Q: How does an antibody grip a helical surface where lysines and arginines sit among acidic side chains, with only scattered hydrophobic patches? The target is human cytochrome c oxidase assembly factor 8 (COA8).

Target sequence: APERGAERRDTAPSGVSRFCPPRKSCHDWIGPPDKYSNLRPVHFYIPENESPLEQKLRKLRQETQEWNQQFWANQNLTFSKEKEEFIHSRLKTKGLGLRTESGQKATLNAEEMADFYKEFLSKNFQKHMYYNRDWYKRNFAITFFMGKVALERIWNKLKQKQKKRSN

Starting Fv: VH: EVQLVESGGGLVQPGRSLRLSCAASGFTFSSYAMNWVRQAPGKGLEWVSYISGSGGSTSYADSVQGRFTISRDNGKNSLYLQMNSLRAEDTALYFCARDSEYGDWAFDYWGQGTMVTVSS VL: QSELTQPRSVSGSPGQSVTISCTGTSSNIGAGYDVHWYQQHPGKAPKLLISDNSNRPSGVPDRFSGSKSGNTASLTISGLQAEDEADYYCQSYDSSLDAYVFGTGTDVTVL

Computed backbone of the complex, before any changes:
Amino acid sequence: APERGAERRDTAPSGVSRFCPPRKSCHDWIGPPDKYSNLRPVHFYIPENESPLEQKLRKLRQETQEWNQQFWANQNLTFSKEKEEFIHSRLKTKGLGLRTESGQKATLNAEEMADFYKEFLSKNFQKHMYYNRDWYKRNFAITFFMGKVALERIWNKLKQKQKKRSN
Amino acid sequence: EVQLVESGGGLVQPGRSLRLSCAASGFTFSSYAMNWVRQAPGKGLEWVSYISGSGGSTSYADSVQGRFTISRDNGKNSLYLQMNSLRAEDTALYFCARDSEYGDWAFDYWGQGTMVTVSS
Amino acid sequence: QSELTQPRSVSGSPGQSVTISCTGTSSNIGAGYDVHWYQQHPGKAPKLLISDNSNRPSGVPDRFSGSKSGNTASLTISGLQAEDEADYYCQSYDSSLDAYVFGTGTDVTVL
């Protein structure tokens, strides 16, 4: 199966395409960037004889991906909305229009925008601290289950090798 | 300190709809998958529906598939069960249950339940 | 329809040990899925008693123990006390149904 970035954006149908992984892939598949989060989804391979541990690992990876995509999609939308509101408010205070004489959206300079970035980071500090904590907890859990799956596969190979010798 | 409080139960006629709610507090709601489990009077526990922490994955018992819809609002720390086309056999005490953290798939906290009675 | 099979009732005298069986199939317990146990007193919500076959959550007395072998899980109550009189349910996951499944329930009576 293709690795991250193997599926190019210019080959996907524009605007209305559904993520379309290859059928019967024996490997995980990485799709195009999500519109809102900018993260690339992983589509996980499900083997026919998936063990309970393998299933737990796959579902944990899937939920972690969805959680991560949801967080960043929400943060990106909040950032964009609040940035426009801040610019709009400051332009009104200065008695300026929302658009330039050329019809383009009016902007603030970097010094003026520094207040926005400072306020946004301060306002969202606690939310990002909890995100980082949960991110590490999730990744430690995934690593733990990856280790258990690896041990299970080694044990199954030894059992299969032992069965062949007895036949 | 983990609390789950169900509401929205009541007496309804067959074929009608009802929406259950579960208010969660004392934990990071969005980090936990949630379940509905029901218990008919004098009977055992029956799993009804599951929803992942993000809300991206759902599943249903065969007995309610196509009639019930589980959803959540992580901004309001609330879990929902929309029950359509209710039948007499849906009569039960409905529990909201938290799925255990990461990988065990046990129900570690339960609400007290809300009673749904489907009768003509 | 897949339910895990439990005896309908079990009884014992104070101080005795009782064991509750929970028997599944090759698509749930027999496939290697973990078993969890719940205690439910009359009129109360269930409470998680044993998780992951044998793990005792904080606050559960050490007289409760669990095990699993093959298609069968067992809950043992050593040193039975009056407050142990309740209904007990096992629970697992079934891969063929893609669903959580509960046992039929066992009524424990203290004589």

A: It has to complement each charge without crowding a like charge nearby. Every structure and binding effect described here is predicted, not measured. Numbering is sequential along each chain; binder residues carry VH or VL, and unprefixed residues are the target's.

Initially, VH S52, VH G53 and VH S54 hydrogen-bond to E63. VH Y102 rests against L60, K137, R138 and A141, and VH W105 against Q55, K56 and K59. VL D34 pairs with K56, and VL D98 with K59.

Q: What does VH T28S/E101R with VL G32N do?

A: VH E101 forms a salt bridge with K137, VH T28 grazes R133 and D134, and VL G32 grazes P52. The variant is a comparable predicted binder, so the starting design remains the incumbent. VH R101 pairs with D134 but lies near K137, where repulsion may cancel the gain.

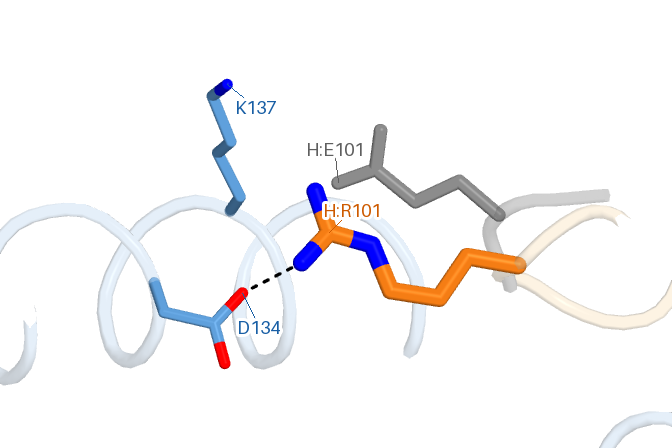
VH E101R near D134 and K137, with the old binder overlaid on the new pose, the old side chain gray, the new orange and target residues blue. Dashes in these pictures mark polar contacts in a single prediction; the text counts only contacts that most of the models share.

Q: And VH D104S/A106S?

A: VH D104 only brushes K56, and VH A106 has no lasting contact. Predicted binding hardly changes, and the incumbent stays. Both serines remain peripheral, which may be why, although CDR-H2 trades its E63 bonds for one to E66.

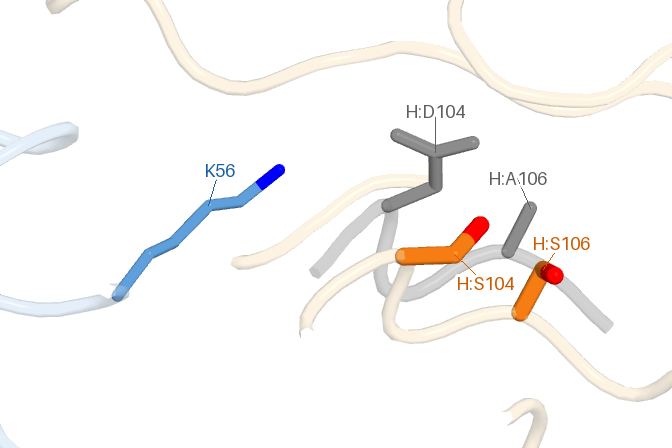
VH D104S/A106S with K56.

Q: What about VH D99H/S100T/Y102L/A106Y?

A: Only VH Y102 engages the target, at the patch around K137 and R138. This is a slightly better predicted binder and becomes the incumbent. Leucine covers the same patch, suggesting that a ring is optional, and a shifted pose lets VH Y50 hydrogen-bond to E63. No single swap can take the credit.

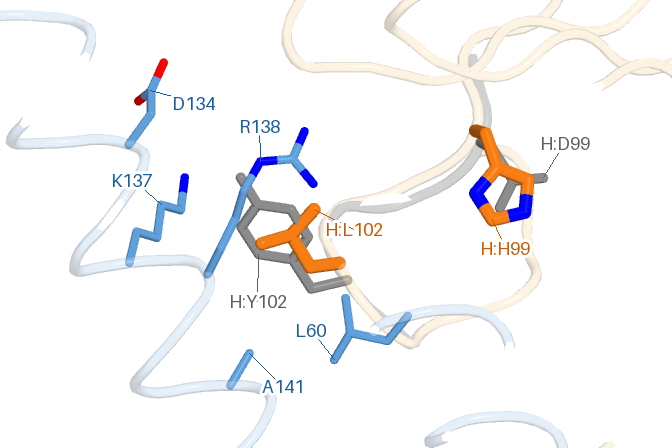
VH D99H/Y102L with L60, D134, K137, R138 and A141.

Q: How does VH H99D/L102Y/D104S/Y106S with VL D34E fare?

A: VH L102 occupies that patch and VL D34 pairs with K56; the others make no steady contact. The result is a better predicted binder and is carried forward. VL E34 keeps the salt bridge, and the VH G103 backbone also bonds to K56, which may help. Yet VH E101 leaves K137 for the like-charged E63, so the contacts explain the gain only partly.

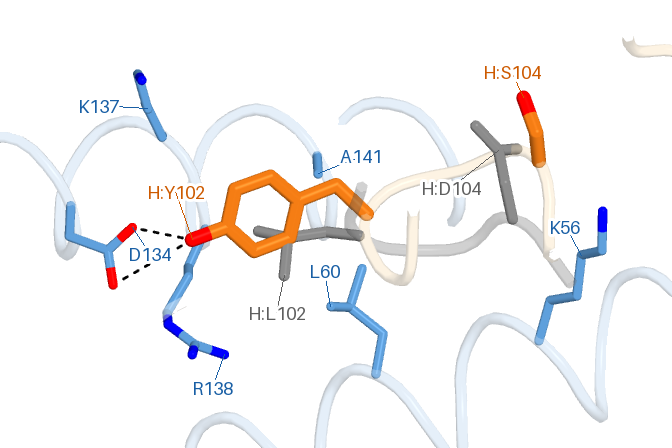
VH L102Y/D104S with K56, L60, K137 and R138.

Q: What happens with VH S30N and VL E34D?

A: VH S30 skims W67, while VL E34 holds K56. The variant is a far poorer predicted binder and is dropped. It has no reliable placement on the target, so contacts offer no explanation.

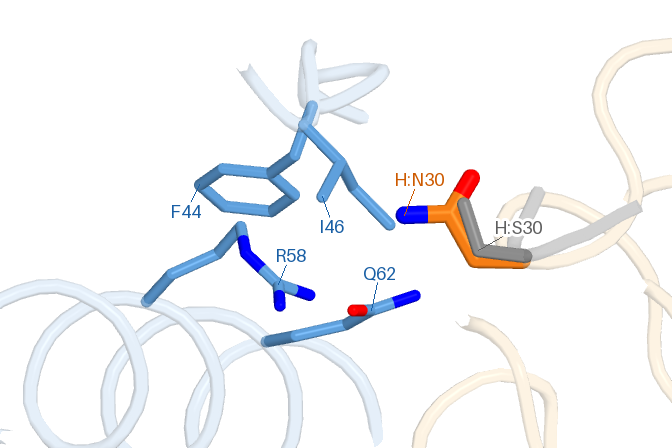
VH S30N with F44, I46, R58 and Q62, the old binder overlaid on the new pose.

Q: And VH T28E/S57H/E101R with VL A31F/Y33F?

A: VL Y33 lies against P52 and hydrogen-bonds to Q55, VH E101 abuts E63, and the rest lightly touch R133, E66 or P52. A much poorer predicted binder results, leaving the incumbent in place. Phenylalanine lacks tyrosine's hydrogen-bonding hydroxyl, but the pose is too uncertain to assign blame.

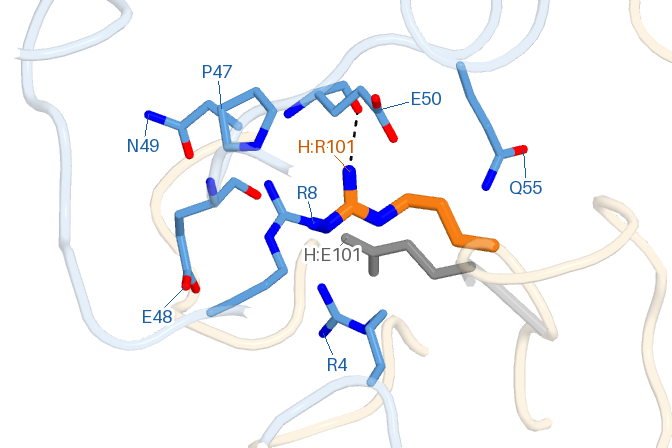
VH E101R with R4, R8, E48 and E50, the old binder overlaid on the new pose.

Q: What if VH S104D and VL E34D restore both aspartates?

A: VH S104 grazes K56, the partner of VL E34. This is a poorer predicted binder, so neither is kept. VL D34 still pairs with K56, but the VH G103 backbone bond to it disappears, as does VL Y33 packing against Q55. Local geometry may matter more than added negative charge.

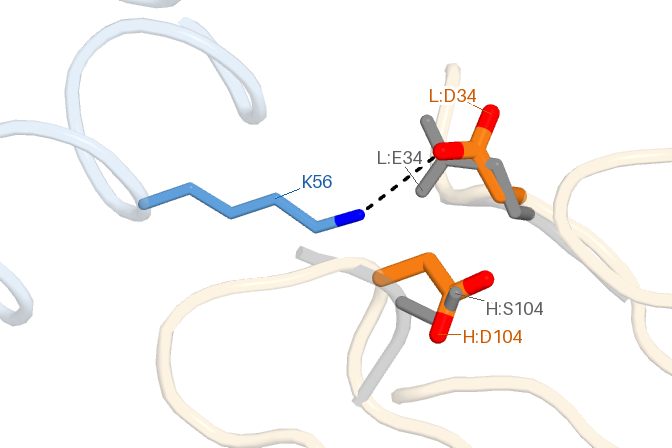
VH S104D and VL E34D around K56.

Q: How about VH S57R with VL E34D?

A: VH S57 sits at the edge of E66, and VL E34 bridges to K56. The incumbent stands, as this is a far poorer predicted binder. Arginine might seem suited to E66, but no dependable pose emerges to show what happens.

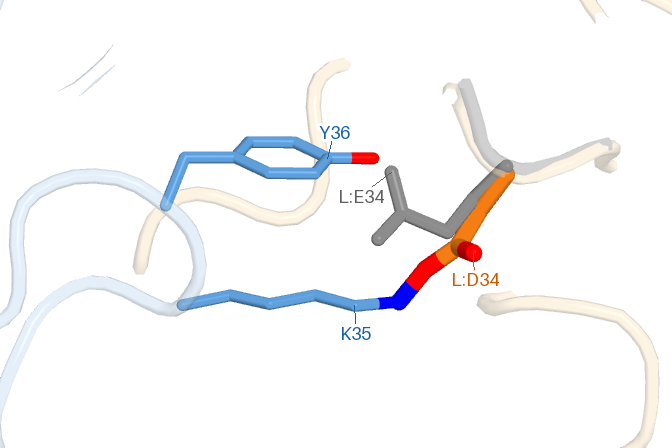
VL E34D with K35 and Y36, the old binder overlaid on the new pose.

Q: What comes of VH A33G/Y50W/G53S/R98K with VL E34D?

A: The VH G53 backbone bonds to E63 and VL E34 pairs with K56; the others lack steady contacts. This better predicted binder takes over. VH W50 leans on E63, VH S53 hydrogen-bonds to R138, and VH E101 returns from E63 to K137, plausibly exchanging repulsion for attraction. VL D34 retains K56, so aspartate is workable in this setting.

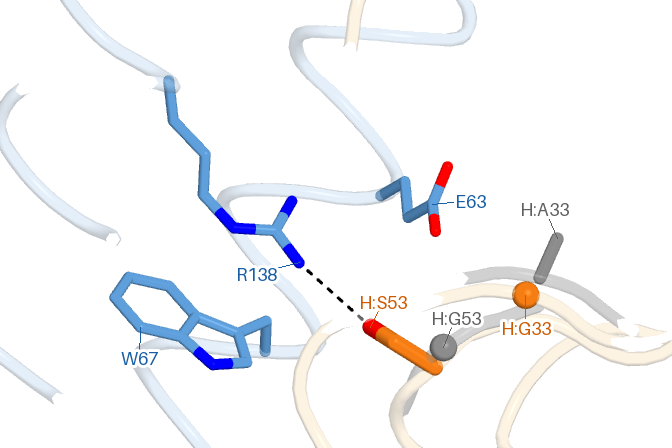
VH A33G/G53S with E63, W67 and R138.

Q: And VH W50Y/S53W?

A: Those positions contact E63 and R138, respectively. The variant is a much poorer predicted binder and is set aside. Its pose is unresolved, but earlier incumbents tolerate VH Y50, so the bulk of VH W53 is the likelier problem.

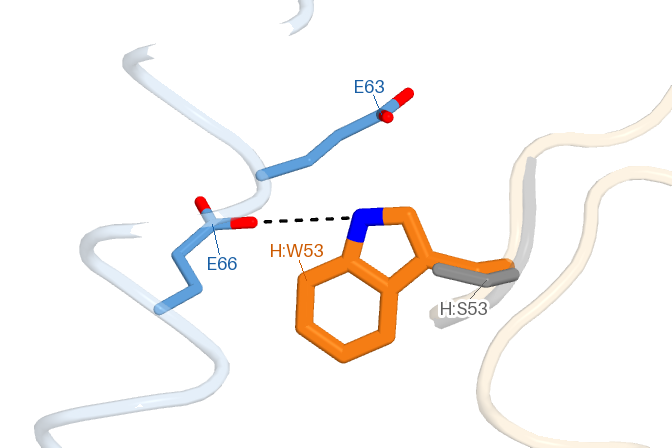
VH S53W with E63 and E66, the old binder overlaid on the new pose.

Q: What about VH W50Y/E101Y?

A: VH W50 rests on E63, and VH E101 pairs with K137. The swaps give a poorer predicted binder, and the incumbent holds. VH Y50 bonds to E63 and VH Y101 to D134 and the R138 backbone, but VH Y102 comes away from L60 and K137. The new bonds may not repay the lost packing and salt bridge.

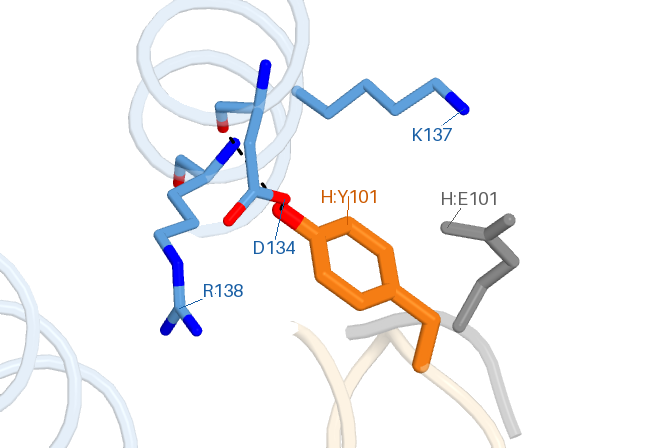
VH E101Y with D134, K137 and R138.

Q: Suppose VH W50Y comes with VL G32D?

A: Besides VH W50 on E63, this changes a glycine that brushes P52. It too is a poorer predicted binder and is not kept. VL D32 gains no partner, while VH Y50 contacts both E63 and the target's N-terminus. The shifted pose loses bonds to R138 and E66, which may account for the decline.

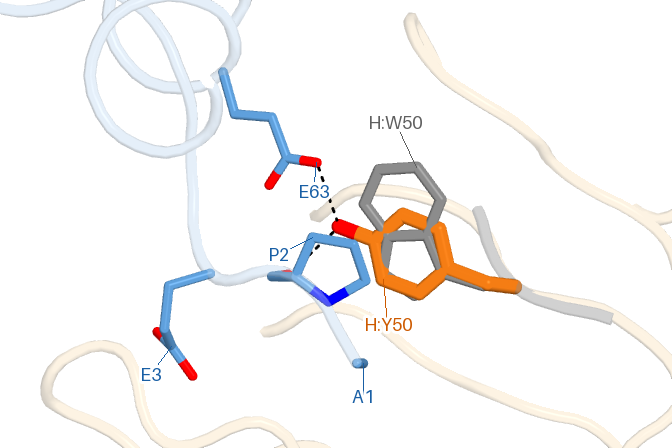
VH W50Y with A1, P2, E3 and E63.

Q: How does VH W50Y/S59E/T100F with VL D98E do?

A: VH W50 meets E63 and VL D98 pairs with K59; the other two have no regular partner. Here we get a better predicted binder and a new incumbent. VH Y50 both packs against and hydrogen-bonds to E63, and VH S31 reaches R133. However, VL E98 loses K59, VH E101 loses its K137 bridge, and VH E59 and VH F100 make no steady contact, so the gain has no clear explanation.

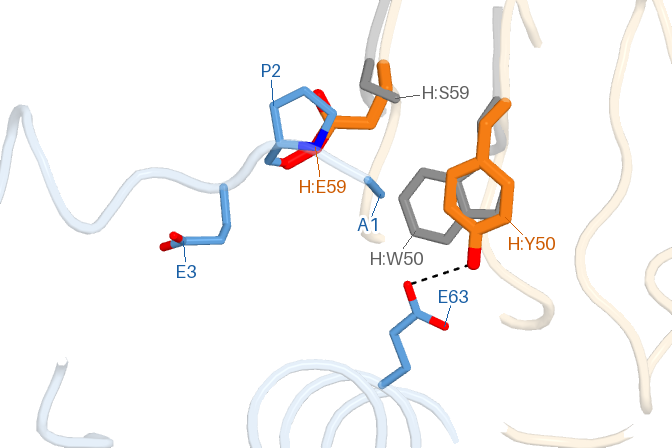
VH W50Y/S59E with A1, P2, E3 and E63.

Q: And VH S31E/E59L with VL G32P?

A: VH S31 hydrogen-bonds to R133 and D134, VH E59 has no stable partner, and VL G32 skims P52. This far poorer predicted binder is discarded. Glutamate could repel D134, or proline could distort CDR-L1, but without a trustworthy pose both are guesses.

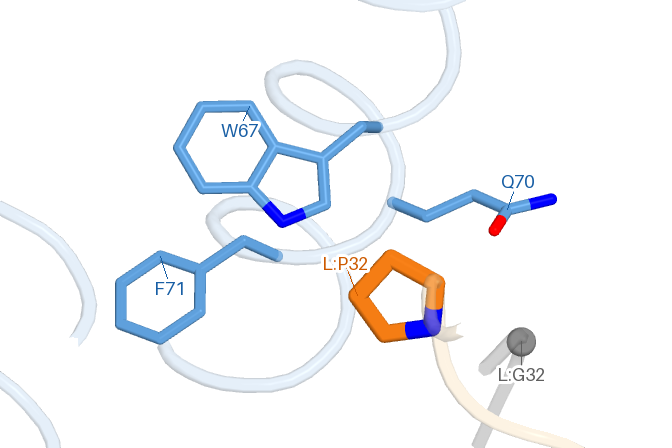
VL G32P with W67, Q70 and F71, the old binder overlaid on the new pose.

Q: What does VH F100Y/Y102F/S104Y with VL E98D do?

A: VH Y102 lies on L60, K137 and R138, VH S104 grazes K56, and the others lack lasting contacts. The variant is a slightly better predicted binder and is adopted. VH F102 lies along D134, K137 and R138, VH Y104 meets F145, and CDR-H1 gains bonds to W67, K137 and R138. Any of these could contribute.

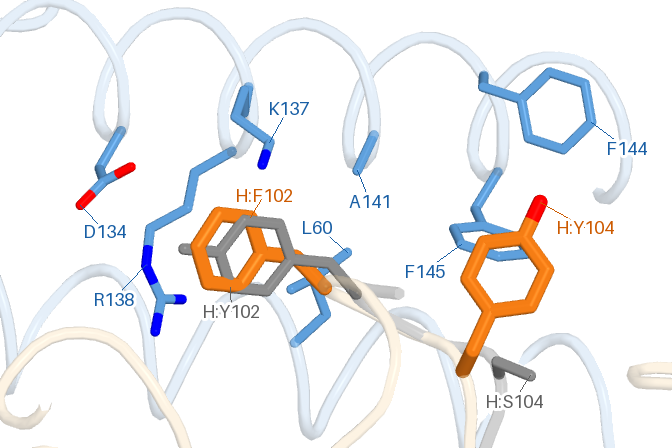
VH Y102F/S104Y with L60, D134, K137, R138 and F145.

Q: What about VH Y104S/S106G?

A: VH Y104 sits against F145, while VH S106 has no steady contact. It is about as good a predicted binder, and the incumbent stays. The F145 packing and some polar contacts go, but the VH G103 backbone regains K56, perhaps compensating.

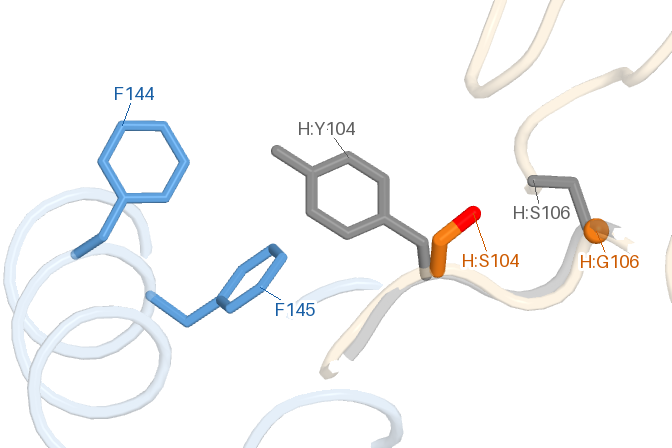
VH Y104S/S106G with F144 and F145.

Q: And VH G103E?

A: The glycine lightly touches K56, L60 and F145. This lone swap makes a poorer predicted binder and is rejected. VH E103 forms a salt bridge with K56, yet VH Y104 loses F145 and CDR-H1 loses bonds to W67 and K137. A side chain here probably disturbs the loop's fit, for a lysine that already has acidic partners.

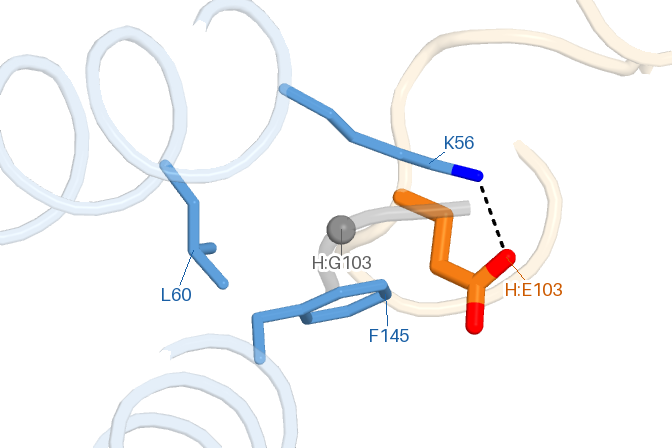
VH G103E with K56, L60 and F145.

Q: Which design comes out best overall?

A: The incumbent carrying VH A33G/G53S/S59E/R98K/S100Y/Y102F/D104Y/A106S, with VL back at its original sequence. It is a far better predicted binder than the start, with a confidently modelled interface.

Final Fv: VH: EVQLVESGGGLVQPGRSLRLSCAASGFTFSSYGMNWVRQAPGKGLEWVSYISSSGGSTEYADSVQGRFTISRDNGKNSLYLQMNSLRAEDTALYFCAKDYEFGYWSFDYWGQGTMVTVSS VL: QSELTQPRSVSGSPGQSVTISCTGTSSNIGAGYDVHWYQQHPGKAPKLLISDNSNRPSGVPDRFSGSKSGNTASLTISGLQAEDEADYYCQSYDSSLDAYVFGTGTDVTVL

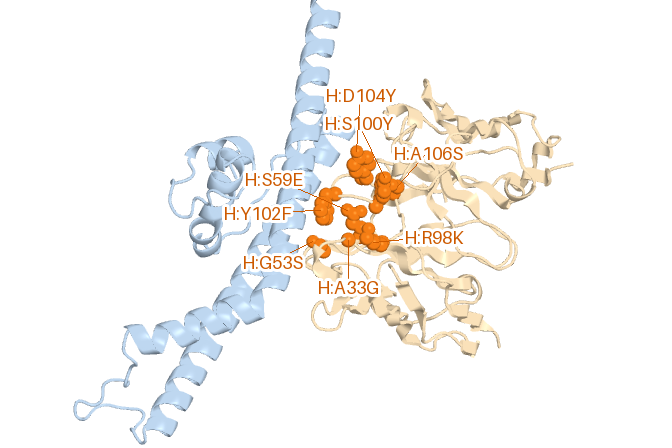
The whole final complex, with the target pale blue, the binder pale orange and side chains that differ from the start as orange spheres.

Q: So what does this target want from a binder?

A: The predictions favor acids facing its lysines: in the final model, VL D34 and VL D52 meet K56, VH E59 meets K59, and VH E101 meets K137, though the latter two bridges come and go. They favor large side chains along the helices, with leucine or an aromatic at VH 102 against K137 and R138, VH W105 across Q55, K56 and K59, and VL Y33 at P52 and Q55. Hydroxyls suit the polar stretch: VH Y50 bonds to E63, while serines at VH 31, 53 and 54 reach D134, R138 and E66.

They favor keeping glycine at VH 103 over glutamate. Less certainly, because the swaps come in groups, they argue against bulk at VH 53, an acid at VH 31, tyrosine at VH 101, and aspartate or proline at VL 32. An added salt bridge or hydrogen bond does not ensure better predicted binding when it displaces the contacts around it.